The target is a DUF3297 family protein from Erythrobacter sp.

Target sequence: MSEETNPATNSGDVPPDHLSVNPRNSAFDAEVLGRGVGIKFKGRVRTDIEEYSISEGWVRVQAGKTTDRKGQPLTIKLNGPVEAWFEDLGENPPVAKKS

Starting nanobody, numbered sequentially along the chain: QVQLQESGGGLVQPGGSLTLSCAASGYIHRINAMGWFRQAPGKENEGVAAIFVGGGTTTYADSVKGRFTISRDNAKDTVYLRMNSLKPEDTAIYYCASSSGLSRNFPGYNYWGQGTQVTVSS

All structures and binding outcomes here are computed predictions, not measurements.

## Trial 1

What happens when the binder takes Asn32 to Val in CDR1, Phe52 to Pro in CDR2, and Leu102 to Ile and Tyr109 to Phe in CDR3?

Prediction: The combination is expected to hurt badly. Originally, Leu102 nestles among the target's Leu19, Val21, Ile39, Ile49, Glu50 and Tyr52. Asn32 meets target Val21, Phe52 covers target Leu33 and Gly34, and Tyr109 has no lasting contact. The mutant cannot be placed reliably, and no single mutation can be blamed.

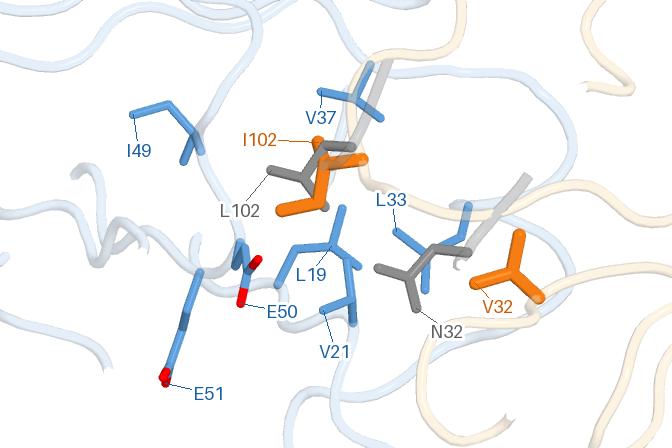
Leu102 to Ile and Asn32 to Val near target Leu19, Val21 and Ile49, with old side chains gray, new ones orange and target residues blue. Each close-up shows one of several predicted models, with close polar atoms joined by dashes; a bond that most other predictions lack is treated as absent in the text.

## Trial 2

Does Ser100 to Asn, in CDR3, matter?

Prediction: It makes no real difference in silico. Both small polar side chains only graze the target's Val21, Glu50 and Gln62. The starting sequence remains the working design.

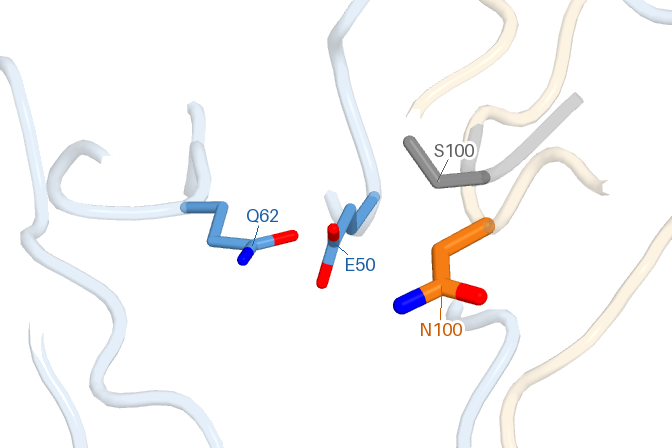
Ser100 to Asn beside target Glu50 and Gln62.

## Trial 3

How does Arg30 to Thr in CDR1 fare alongside Asn105 to Leu in CDR3?

Prediction: The pair comes out level and is not kept. Arg30's salt bridge to target Glu50 gives way to Thr30 resting against target Val21 and Asn22. Leu105 packs and forms a backbone hydrogen bond with target Glu87, which Asn105 only brushes, and binder Gln1 gains a bond to the backbone of target Lys65. The salt bridge seems replaceable.

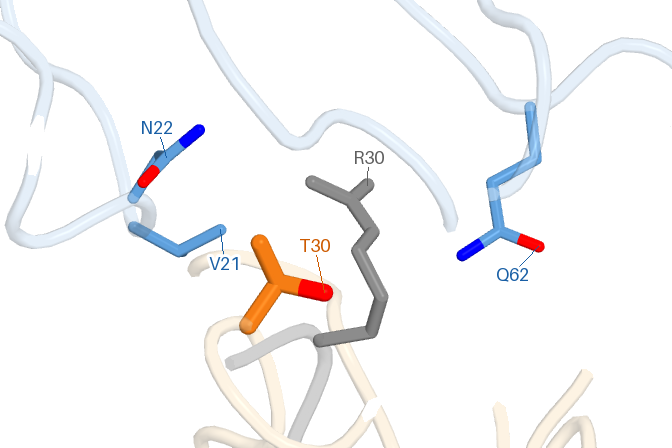
Arg30 to Thr near target Val21 and Asn22, with the old binder laid onto the new pose.

## Trial 4

What comes of shortening the CDR3 side chain with Leu102 to Val?

Prediction: Binding is expected to stay about the same, so leucine remains. Valine gives up the target's Val21, Glu50 and Tyr52 but packs against Leu33 and Val37, while holding Leu19, Ile39 and Ile49. The backbone hydrogen bonds to target Val37 and Ile49 survive, and binder Ser103 adds another to Val37. This hydrophobic pocket apparently accepts more than one aliphatic shape.

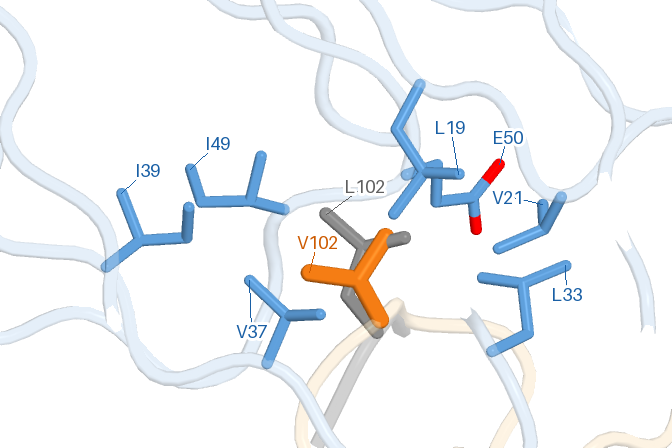
Leu102 to Val among target Leu19, Leu33, Val37, Ile39 and Ile49.

## Trial 5

What is the effect of Ser100 to Gln with Ser103 to Tyr, both in CDR3?

Prediction: This variant underperforms in silico. Ser100 makes little contact, but Ser103 hydrogen-bonds to target Glu87. No dependable pose emerges for the mutant. An aromatic ring may not fit where the small hydroxyl does, though glutamine could also be responsible.

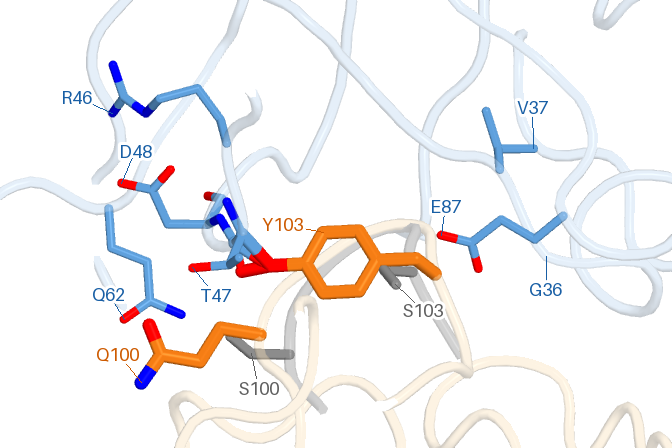
Ser103 to Tyr and Ser100 to Gln near target Thr47, Gln62 and Glu87.

## Trial 6

Where do Phe52 to Val in CDR2 and Tyr111 to Trp in CDR3 leave the binder?

Prediction: Together they are expected to hurt. Phe52 lies on the target's helical Leu33 and Gly34, while Tyr111 skims target Gln62. One mutation removes bulk and the other adds it, but the mutant's placement is too uncertain to show which matters.

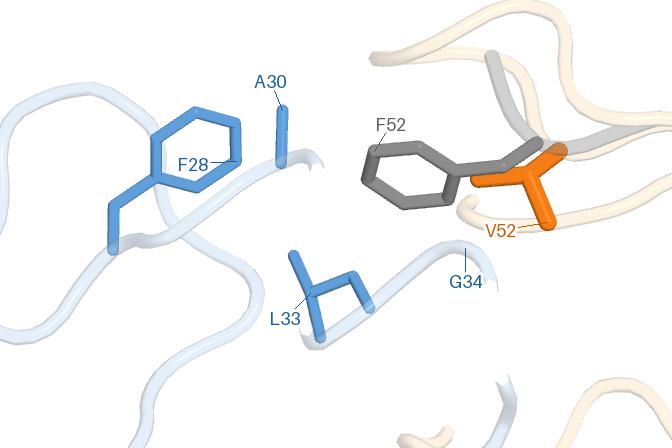
Phe52 to Val beside target Phe28, Ala30, Leu33 and Gly34.

## Trial 7

What does Thr57 to His do in CDR2?

Prediction: Histidine outperforms threonine in silico and enters the working design. Either residue makes only glancing contact with target Gly34, so the contacts do not explain the gain.

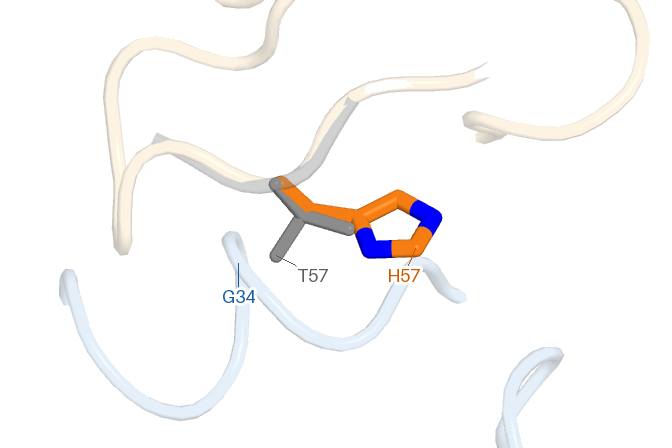
Thr57 to His near target Gly34, with the old binder laid onto the new pose.

## Trial 8

How does the binder respond to Gly55 to Lys, also in CDR2?

Prediction: The mutation is expected to hurt. Glycine sits at the fringe of target Gly34, and lysine only brushes target Ala30 and Glu31, forming no salt bridge despite the nearby acid. A long charged side chain may be awkward here, but the contacts offer no clear cause.

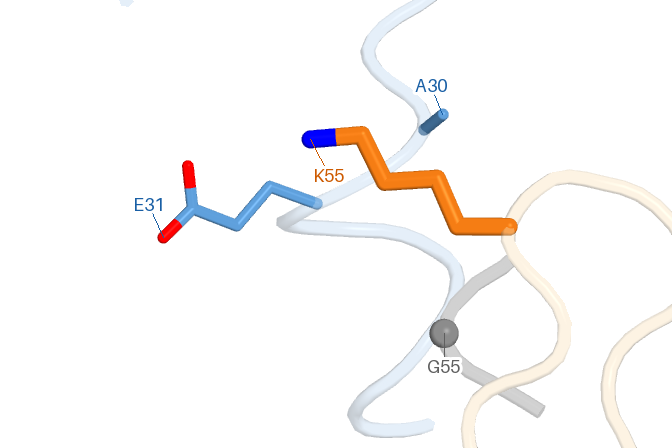
Gly55 to Lys near target Ala30 and Glu31.

## Trial 9

What follows from Arg30 to His in CDR1 plus Ser103 to Lys in CDR3?

Prediction: The pair underperforms the working design in silico. Arg30 contacts target Asn22 and pairs with Glu50, while Ser103 rests on target Thr47 and bonds to Glu87. The mutant has no trustworthy pose. Since position 30 tolerates losing arginine in trial 3, suspicion falls on enlarging Ser103, as in trial 5, although neither trial isolates it.

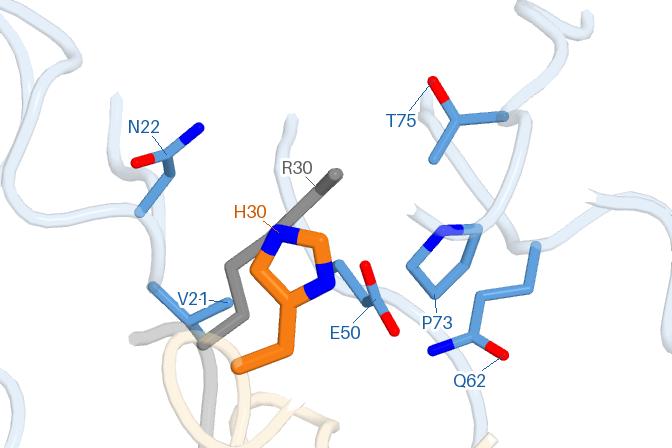
Arg30 to His near target Val21, Asn22 and Glu50.

## Trial 10

What if CDR3 takes Gly101 to Leu?

Prediction: Leucine is expected to hurt severely. Gly101 lies close to the target's Thr47, Ile49 and Glu50, and with leucine there the binder finds no convincing placement. A bulky side chain probably crowds this spot and disturbs the seating of neighboring Leu102.

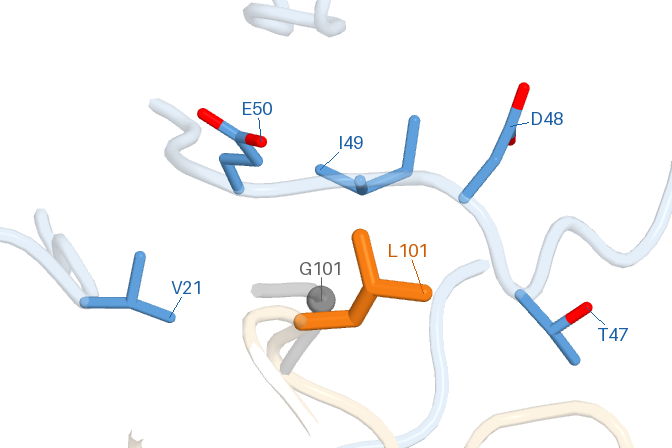
Gly101 to Leu near target Thr47, Asp48, Ile49 and Glu50.

## Trial 11

How does Pro107 to Ser, further along CDR3, compare?

Prediction: Serine is expected to help and is carried forward. Proline hardly reaches the target's loop residue Thr47, whereas serine hydrogen-bonds to it, and binder Asn105 now leans on Thr47 too. Offering a polar partner to this threonine plausibly accounts for the gain.

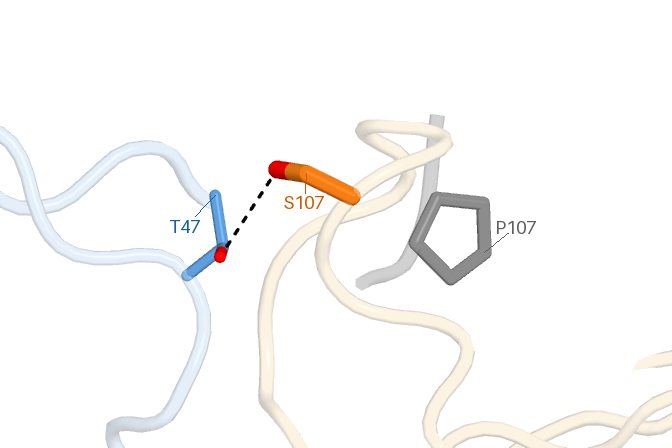
Pro107 to Ser beside target Thr47, with the old binder laid onto the new pose.

## Trial 12

What results from His29 to Leu in CDR1 together with Ser100 to Asn in CDR3?

Prediction: The pair outperforms the working design in silico, and both mutations stay. His29 only grazes target Arg24, but Leu29 packs against Pro23 and Arg24, whose ring and long side chain offer nonpolar surface. Ser100 by now hydrogen-bonds to target Glu50, and Asn100 packs against it instead. Leucine is the likelier contributor, since Asn100 alone is neutral in trial 2, albeit in an earlier design.

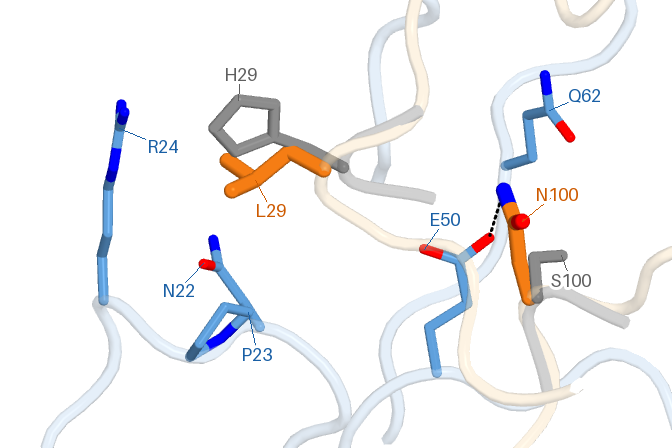
His29 to Leu and Ser100 to Asn near target Pro23, Arg24 and Glu50.

## Trial 13

What does Asn100 to Leu do at that same CDR3 position?

Prediction: It underperforms in silico by a wide margin. Asn100 sits against target Glu50, while leucine only skims Val21, Glu50 and Gln62. Binder Leu29 also loses target Pro23 and Arg24, and Arg30 loses a hydrogen bond to the backbone of target Pro73. New contacts between binder Asn105 and target Glu87 do not compensate. A greasy side chain likely suits the charged Glu50 less well than serine or asparagine.

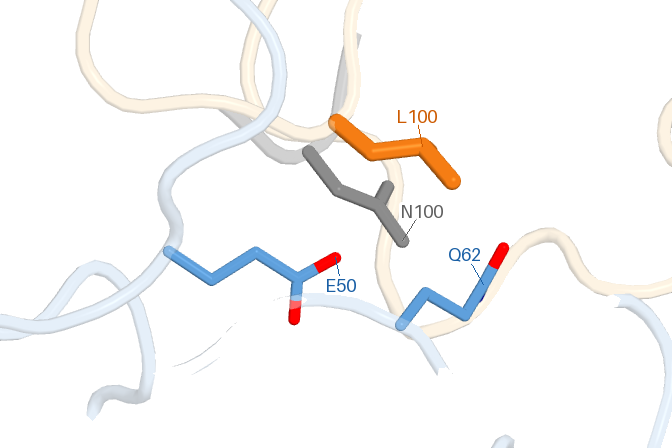
Asn100 to Leu beside target Glu50 and Gln62.

## Trial 14

How does CDR2 fare with Phe52 to Val and Gly54 to His?

Prediction: This combination is expected to help and joins the working design. Val52 keeps target Gly34 but lets go of Leu33, while His54 packs against target Phe28 and Ala30, which glycine scarcely reaches. Binder Arg30 gains target Asn22, Leu102 gains target Ser20 and Glu51, and Arg104 loses target Arg35. The histidine ring may make up for the smaller residue at 52. Val52 also appears in trial 6, so its effect seems to depend on what accompanies it.

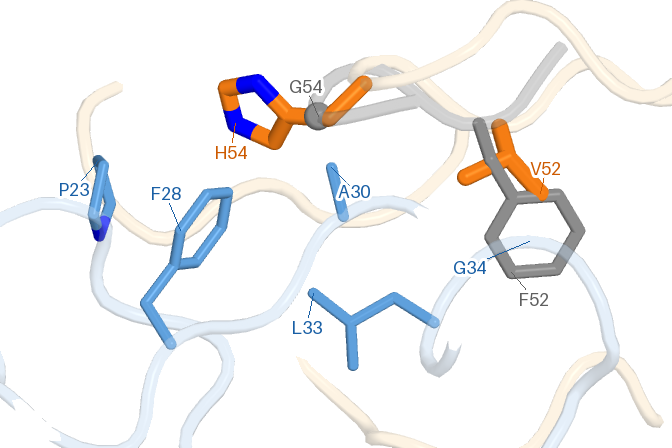
Phe52 to Val and Gly54 to His near target Phe28, Ala30, Leu33 and Gly34.

## Trial 15

What is the result of Arg30 to Asn in CDR1, Gly55 to Thr and His57 to Pro in CDR2, and Gly101 to Ser in CDR3?

Prediction: The set outperforms the working design in silico, and all four are kept. Asn30 lies against target Val21 and Asn22, giving up arginine's links to Glu50 and Pro73. Thr55 reaches target Ala30 where glycine has no stable contact, and Pro57 rests on target Gly34 as histidine does by this stage. Ser101 turns a glancing approach into a hydrogen bond with the backbone of target Thr47.

Elsewhere, binder Gln1 gains target Thr67 and Asn32 gains target Leu33, while Asn100 loses a hydrogen bond it has since formed with target Glu50. Credit cannot be divided, but small side chains seem to fit at 55 and 101, where lysine and leucine fare poorly.

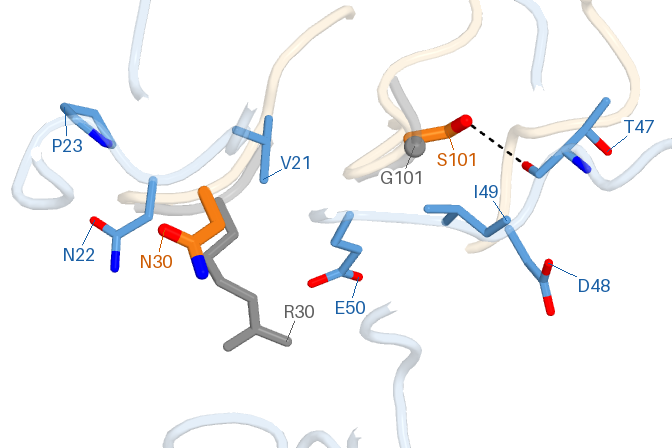
Arg30 to Asn and Gly101 to Ser near target Val21, Asn22, Thr47 and Glu50.

## Trial 16

What happens with Leu29 to His in CDR1 and Ser107 to Pro in CDR3?

Prediction: Restoring these starting residues is expected to hurt, so the working design stands. Leucine's packing on target Pro23 and Arg24 dwindles to histidine brushing Val21 and Pro23, and proline loses serine's hydrogen bond to target Thr47. Binder Val52 and Asn105 slip off target Gly34 and Thr47, respectively. New bonds from Asn100 to target Glu50 and Asn105 to target Glu87 fall short of offsetting this, in keeping with trials 11 and 12.

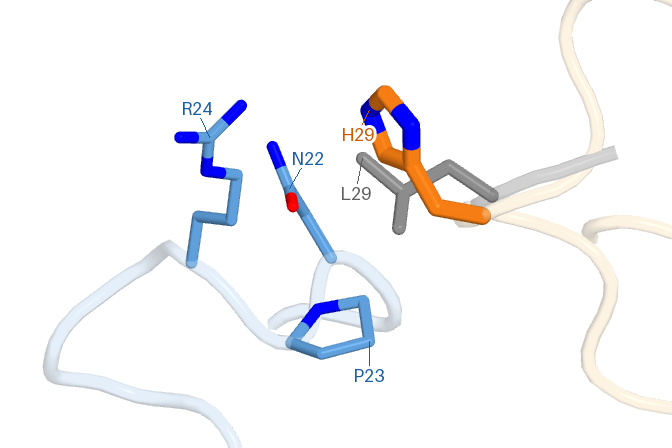
Leu29 to His near target Asn22, Pro23 and Arg24.

## What the predictions favor

The best design comes from trial 15. It far outperforms the starting nanobody in silico, with a confidently modelled interface, and carries Leu29, Asn30, Val52, His54, Thr55, Pro57, Asn100, Ser101 and Ser107.

Final sequence: QVQLQESGGGLVQPGGSLTLSCAASGYILNINAMGWFRQAPGKENEGVAAIVVHTGPTTYADSVKGRFTISRDNAKDTVYLRMNSLKPEDTAIYYCASSNSLSRNFSGYNYWGQGTQVTVSS

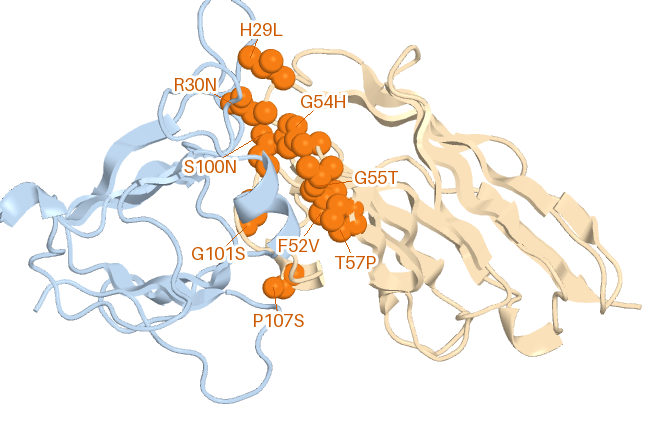
The final complex, with the target pale blue, the binder pale orange and side chains that differ from the start as orange spheres.

The predictions favor an aliphatic anchor at binder position 102, leucine or valine, in the pocket around target Leu19, Ile39 and Ile49, with backbone hydrogen bonds to target Val37 and Ile49. Around it they favor small polar residues: Asn100 against target Glu50, Ser101 and Ser107 bonding to target Thr47, and Ser103 bonding to target Glu87. Binder Arg104, never varied, holds target Gly34, Gly36 and Glu87.

In CDR1, the favored residues are a hydrophobic Leu29 on target Pro23 and Arg24 and a compact Asn30 on target Val21 and Asn22, with no need for a salt bridge. In CDR2, a ring at 54 meets target Phe28, while compact Val52, Thr55 and Pro57 cover the target helix at Ala30 and Gly34. The unchanged binder Gln1, Tyr27 and Tyr111 add hydrogen bonds to the target's stretch from Gln62 to Gln72.

The clearest things to avoid are leucine at binder position 100 or 101, lysine at 55 and proline at 107. Large side chains at 103 also look unfavorable, though that evidence comes only from combined mutations.